Single-residue replacements in a minibinder designed against ribosomal protein uS9

The target is small ribosomal subunit protein uS9, with the sequence: MQATEQKSNRVSYAGTGRRKSSVVRVRLVPGSGQLTINRKAGDLYLQFNPTYLALVKAPLEALGLEGDYDIIANARGGGLTGQADAIRLGVARALCQLDPDNRKPLKLEGYLTRDPRAKERKKYGLRKARKAPQYSKR

The starting design is an 84-residue minibinder: DDDDNLSFEERQEIFLRSARKVLTRNVRKGLSREELRAIVDRHVARFVLVNPDHRGYEDEIREELYAFVDELIREQEAEERRRQ

Computed backbone of the complex, before any changes:
Amino acid sequence: MQATEQKSNRVSYAGTGRRKSSVVRVRLVPGSGQLTINRKAGDLYLQFNPTYLALVKAPLEALGLEGDYDIIANARGGGLTGQADAIRLGVARALCQLDPDNRKPLKLEGYLTRDPRAKERKKYGLRKARKAPQYSKR
Amino acid sequence: DDDDNLSFEERQEIFLRSARKVLTRNVRKGLSREELRAIVDRHVARFVLVNPDHRGYEDEIREELYAFVDELIREQEAEERRRQ
């Protein structure tokens, strides 16, 4: 008996990403690590920019799944930087559909927020005491 | 995801568990010790960037994951020896 059909065999996982005026719909399909954007080779679409290429693949790399899935993205609006950021968010969201247990690790590495390097963490993790001397005689 | 009221220790544990899974997947793909350590360095650097309360523990976290890489390599080599 060979059960080649799978009860949970999903062909693709989907996620939408937005950054400024860029909106991207991402699909992840089992594959070999290929990247396709707007029906074009993704490296060509991103002008062979290694920063953009690393950016869009980062959530897969963060889970050790780079090379196991192909990224298929339909992007509109904005420039390449905004689209690359939107693809990254869309990939991260698709990974959460793939396995909900991916959500916390992706969040802890900042892939599920639109601005993962917000300056506001200085407000939460640093005191304003440096603006004036404060001495405790205790 | 404001529901994630995770303690300091819980955040570190979740990260370490995920990182070990990532390293296990990558050793199975044939990555070298050097490549696996590069993965550790990137993941730990990103983790402490997003979670600044953990900056003081970066070296400890990295060394724990380096030790896990060594264990994975040792296990892979032992398995390959059994197949010969």

The structures and binding outcomes described here are all computed predictions, and none has been measured.

The first variant carries K29R, in helix 1 of the binder. Judged against the template (the best design so far, initially the starting one), it confers essentially no change in predicted binding. Lys29 forms a salt bridge with target Asp68 and hydrogen bonds to the backbone of target Gly64 and Glu66. In a shifted pose, arginine keeps all but the Glu66 bond, suggesting that either long, positive side chain suits this acidic loop. Lys29 is retained.

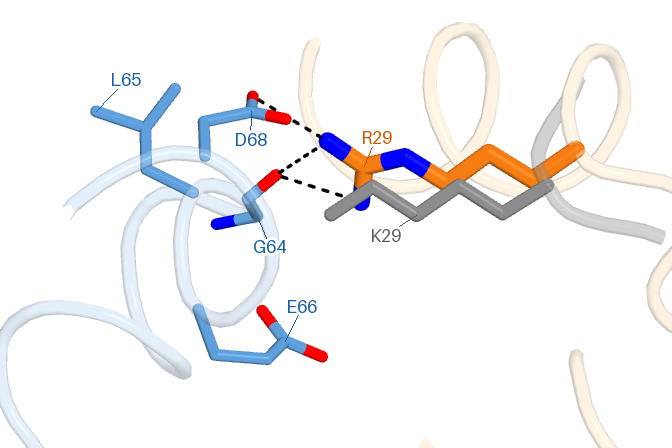
K29R beside target Gly64, Leu65, Glu66 and Asp68, with the old side chain in gray, the new in orange and target residues in blue. These views use one predicted model apiece and draw its polar contacts as dashes; the discussion ignores those that don't recur across predictions.

With I39L, in helix 2, modeled binding drops sharply. Ile39 only grazes target Glu61, while leucine makes no lasting contact and the binder shifts. So marginal a contact does not explain so large a loss. The replacement is discarded.

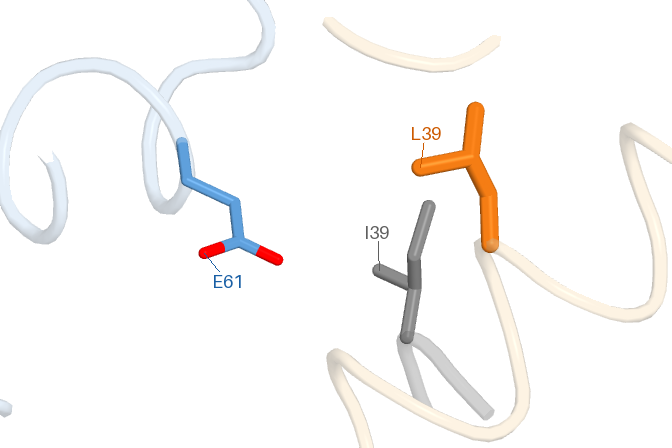
I39L beside target Glu61.

After L49P, also in helix 2, the interface is predicted to be far less stable. Leu49 has no persistent contact with the target, yet the variant cannot be placed reliably. Proline lacks a backbone amide hydrogen and probably distorts the helix that presents binder Arg46, Phe47 and Val50. Leu49 stays.

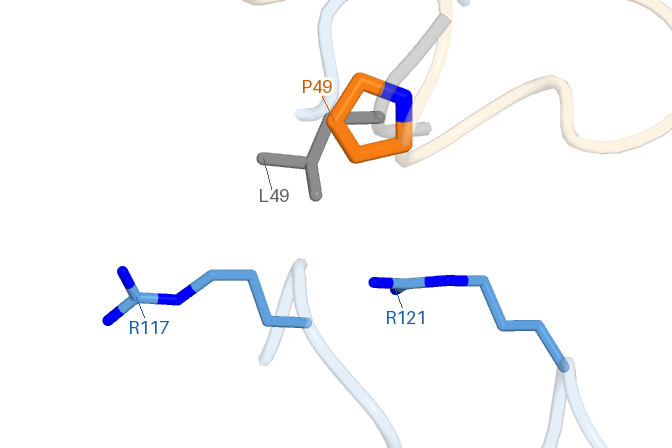
L49P, with the variant overlaid on the template's pose, near target Arg117 and Arg121.

Upon V50L, at the end of helix 2, the complex is expected to form much less readily. Val50 rests against target Leu108, Glu109 and Gly110, whereas leucine meets only Glu109. The binder moves, and hydrogen bonds are lost from its Lys29 to target Gly64 and Glu66 and from its His43 to target Glu109. The longer side chain may be too bulky here, and valine is kept.

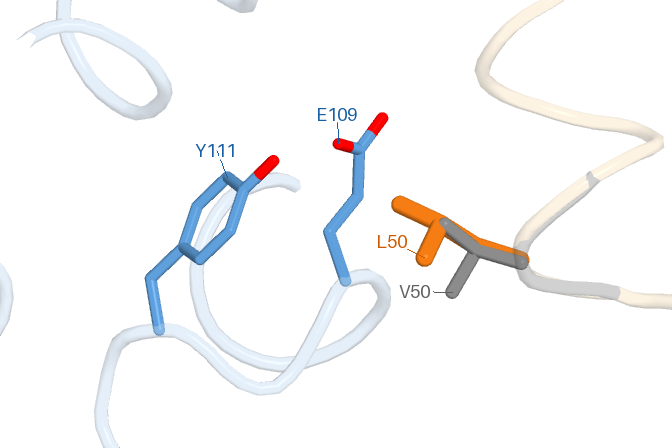
V50L beside target Glu109 and Tyr111, with the template overlaid on the new pose.

If D4N, in the binder's N-terminal loop, is tested, it is predicted to come out behind the template. The salt bridge from Asp4 to target Lys107 gives way to a glancing contact, and the pose changes. Asparagine is similar in size but neutral, which points to the lost charge as the likely cause. Asp4 is retained.

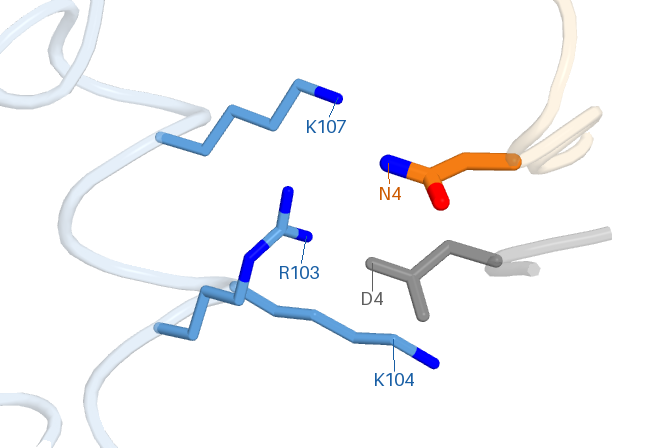
D4N beside target Arg103, Lys104 and Lys107.

The modeled complex suggests that N51W, in the loop after helix 2, tightens binding relative to the template. Tryptophan preserves the hydrogen bond from Asn51 to the backbone of target Leu108 and also packs against that leucine. In the adjusted pose, binder Phe8 reaches target Ala132 and binder Arg46 forms salt bridges with target Glu61 and Glu109. Binder Lys29 loses its hydrogen bonds to the target backbone, and binder His43 its bond to target Glu109. The added nonpolar burial and charge pairing plausibly outweigh these losses. This variant becomes the template.

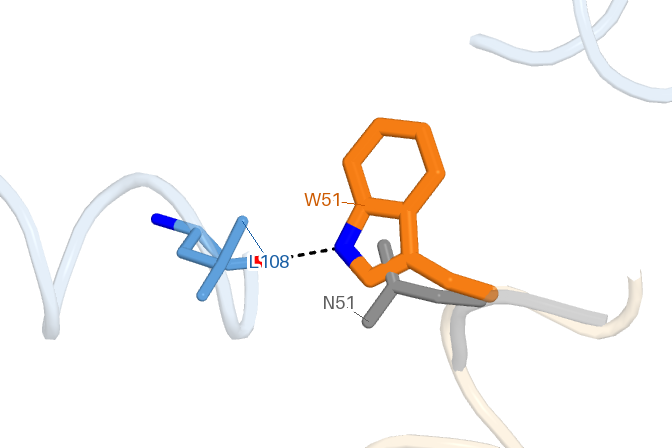
N51W beside target Leu108, with the earlier binder overlaid on the new pose.

Judged against this template, R42N in helix 2 confers diminished predicted binding. The salt bridge from Arg42 to target Glu61 is reduced to a hydrogen bond. As the binder shifts, its Phe8 leaves target Ala132, its Lys29 regains the target Gly64 backbone, and its Trp51 reaches target Lys119 and Lys123. These gains apparently do not make up for the missing charge, and Arg42 stays.

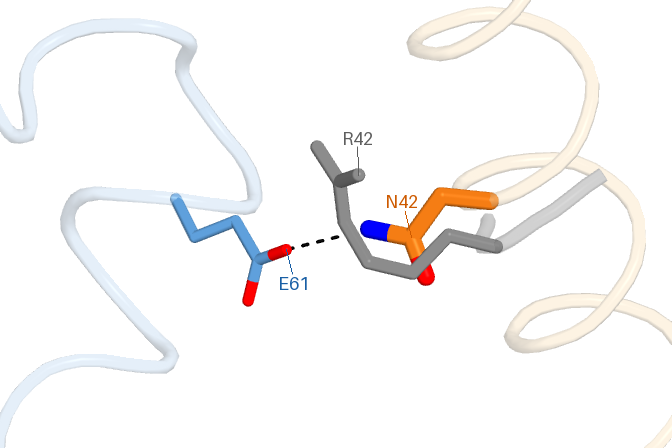
R42N beside target Glu61.

With G56P, in helix 3, modeled binding holds steady. Neither glycine nor proline engages the target consistently, and this site away from the interface seems able to accept a more constrained backbone. The template is unchanged.

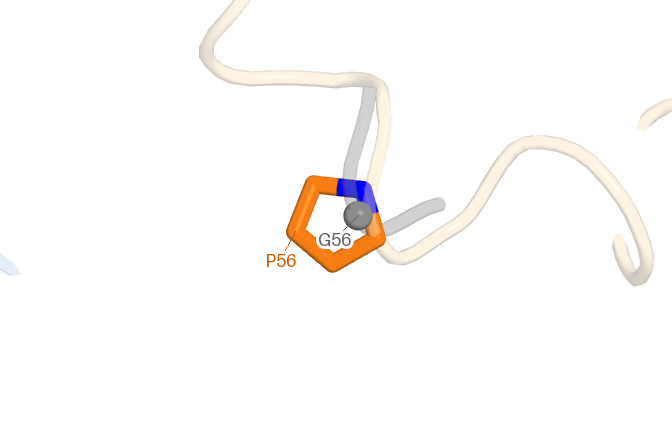
G56P, with no target residue near enough to be drawn.

After D2Q, in the N-terminal loop, the predicted interface is about as stable as before. Asp2 only brushes target Arg121 and Lys122, and glutamine finds no regular partner. The shifted binder also loses the contact of its Phe8 with target Ala132 and the salt bridge of its Asp4 with target Lys107, so neither appears essential in this template. The replacement is not adopted.

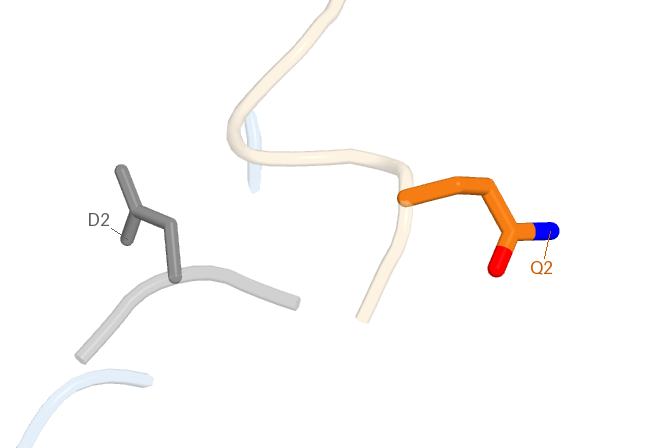
D2Q, with the template overlaid on the new pose and no target residue within drawing range.

Upon D2Y, the complex is expected to form about as readily as with the template. The pose changes, and tyrosine trades the faint contacts of Asp2 for packing against target Lys107. Since acidic, neutral polar and aromatic residues fare alike, position 2 probably contributes little. Asp2 remains.

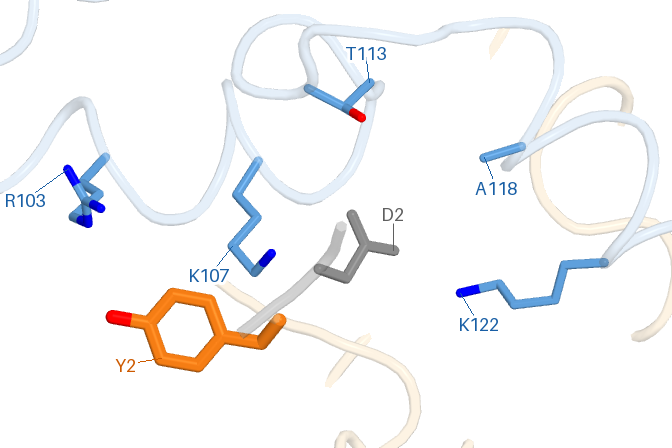
D2Y among target Arg103, Lys107, Thr113, Ala118 and Lys122.

If K29A is tested, it is predicted to fall behind the template. Alanine removes the salt bridge to target Asp68 and offers no stable contact in its place. The binder shifts, its Arg25 moves a hydrogen bond from the backbone of target Leu63 to that of Gly64, and its Phe8 leaves target Ala132. Together with K29R, this suggests that position 29 benefits from positive charge and reach. Lysine is kept.

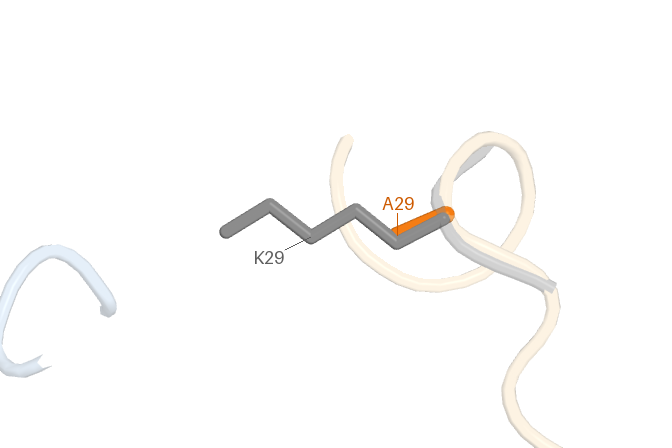
K29A, with the template overlaid on the new pose and no target residue close enough to show.

The modeling suggests that R25M, in helix 1, greatly loosens binding. Arg25 donates a hydrogen bond to the backbone of target Leu63 and lies against Leu65, whereas the variant has no dependable pose. Leu63 ends a target helix, where exposed carbonyls favor a positive donor, a role methionine cannot fill. This probably accounts for the loss, and Arg25 is retained.

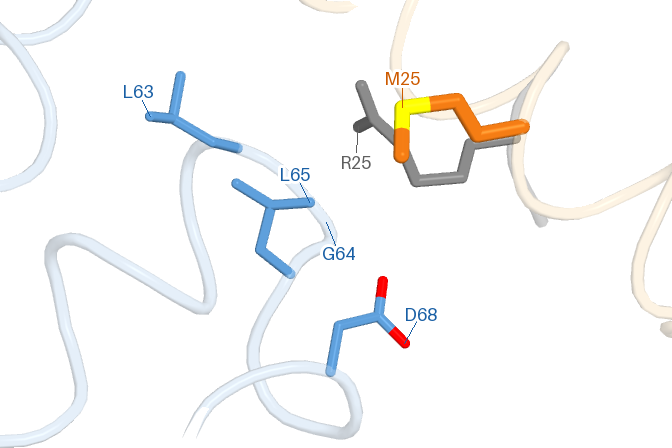
R25M beside target Leu63, Gly64, Leu65 and Asp68.

Judged against the template, R11W in helix 1 confers greatly diminished predicted binding. Arg11 lies against target Leu108, but with tryptophan the placement of the binder becomes uncertain. A rigid ring may be a poor substitute for a flexible chain with a charged tip, although the contacts do not establish the cause. The replacement is discarded.

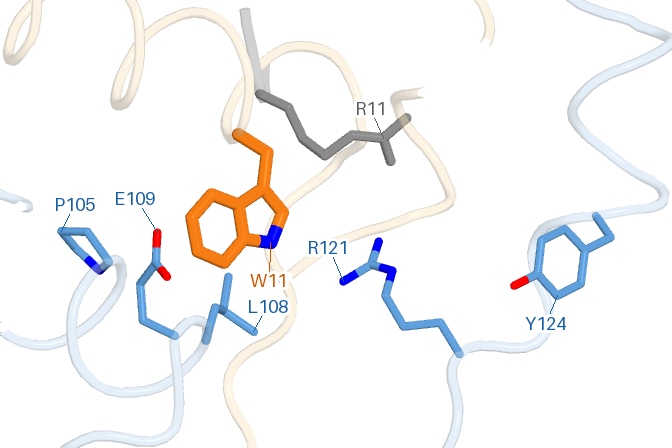
R11W among target Pro105, Leu108, Glu109, Arg121 and Tyr124.

With R46M, in helix 2, computed binding drops steeply. Methionine still lies against target Glu109 but cannot reproduce the salt bridges of Arg46 to target Glu61 and Glu109. In the altered pose, binder Lys29 regains the target Gly64 backbone, while binder Phe8, Ile14 and Val22 lose target Ala132, Pro105 and Gly64, respectively. The glutamates appear to need a positive partner as well as packing. Arg46 stays.

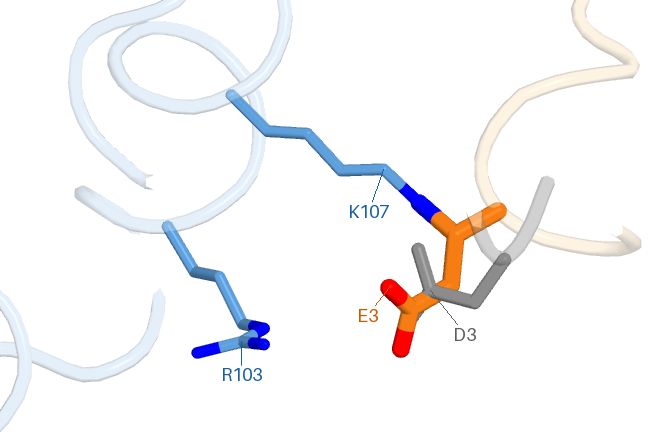
R46M beside target Glu61, Ala62, Glu109 and Tyr111.

After F15L, in helix 1, the interface is predicted to be much less stable. Both side chains only skim target Leu108 and Glu109, so direct contact does not explain the result. However, the binder shifts, its Arg42 and Arg46 lose their salt bridges, and Arg46 approaches the like-charged target Arg88. New hydrogen bonds from binder Lys29 and His43 to the target backbone seem not to compensate. The ring may help position the binder's helices, and Phe15 is kept.

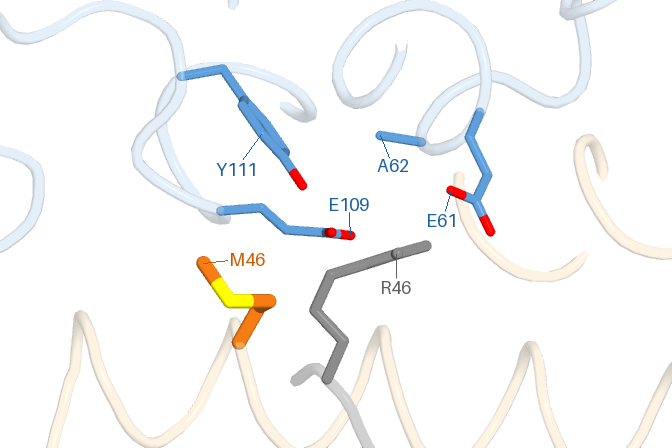
F15L beside target Leu108 and Glu109.

Upon R11L, the complex is expected to form far less readily. Leucine might seem a natural partner for target Leu108, against which Arg11 rests, but no reliable pose emerges. As both leucine and tryptophan fare poorly, bulk alone is an unlikely cause, and the charge or flexible reach of arginine may be what matters. Arg11 remains.

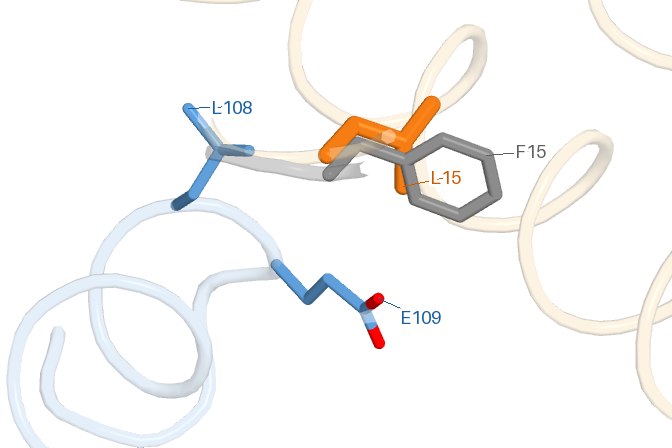
R11L beside target Leu108, Arg121 and Tyr124.

If V22A, in helix 1, is tested, it is predicted to come out ahead of the template. Val22 contacts target Leu63 and Gly64, and alanine only Leu63. As the binder resettles, its Phe15 packs against target Glu109, its Arg25 meets target Gly64, and its Lys29 regains the Gly64 backbone. Binder Phe8 leaves target Ala132, and the salt bridges from binder Asp4 to target Lys107 and from binder Arg46 to target Glu61 lapse. The smaller side chain plausibly lets helix 1 sit more snugly against the target loop. The replacement is adopted.

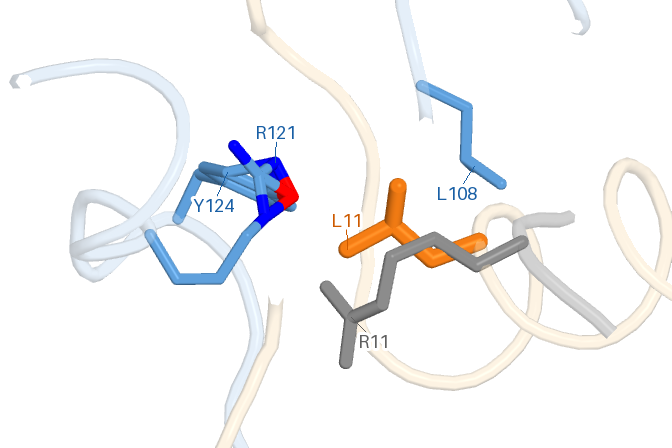
V22A beside target Glu61, Ala62, Leu63 and Gly64.

The best design overall is N51W+V22A, which has a confidently modeled interface and is predicted to bind far better than the starting design: DDDDNLSFEERQEIFLRSARKALTRNVRKGLSREELRAIVDRHVARFVLVWPDHRGYEDEIREELYAFVDELIREQEAEERRRQ

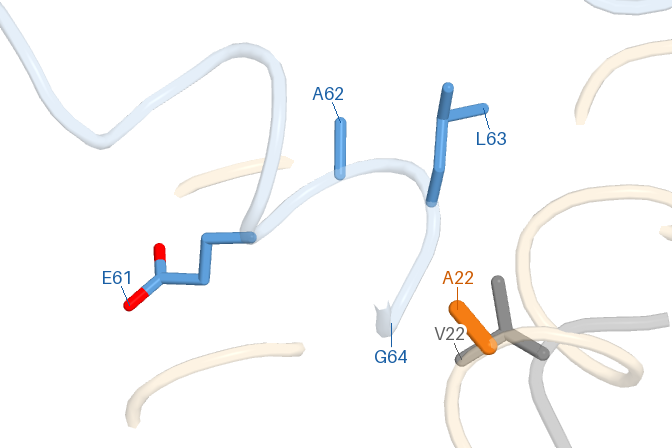

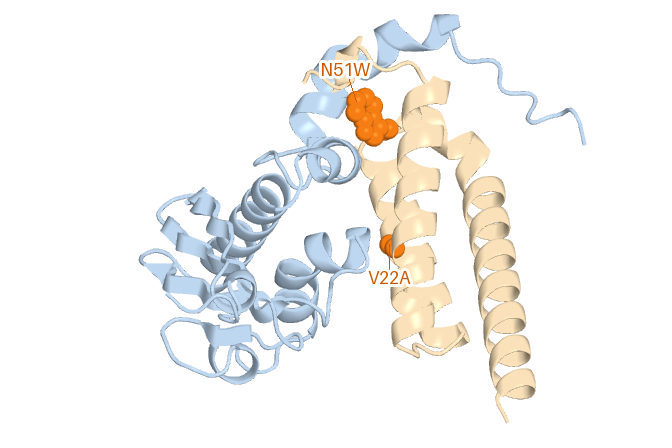

The whole final complex, with the target in pale blue, the binder in pale orange and the side chains that differ from the start as orange spheres.

The predictions favor a binder that offers long, positive side chains to the target's acidic residues and exposed backbone carbonyls. On helix 1, Arg25 bonds to the backbone of target Leu63, and lysine or arginine at position 29 pairs with target Asp68. On helix 2, Arg42, His43 and Arg46 engage target Glu61 and Glu109. Alongside this polar patch, target Leu108 is covered by binder Arg11, Ile14, Phe47 and a large aromatic residue, tryptophan, at position 51. Smaller side chains are preferred elsewhere, with alanine over valine at position 22 and valine over leucine at 50.

The predictions disfavor neutral replacements at binder positions 11, 25, 29, 42 and 46, proline within helix 2, and leucine in place of Phe15 or Ile39, even where those residues seem to make little contact. Binder positions 2, 3 and 56 accept the replacements tried without benefit. Aspartate is favored over asparagine at position 4 in the starting design, although its salt bridge is absent from the final one.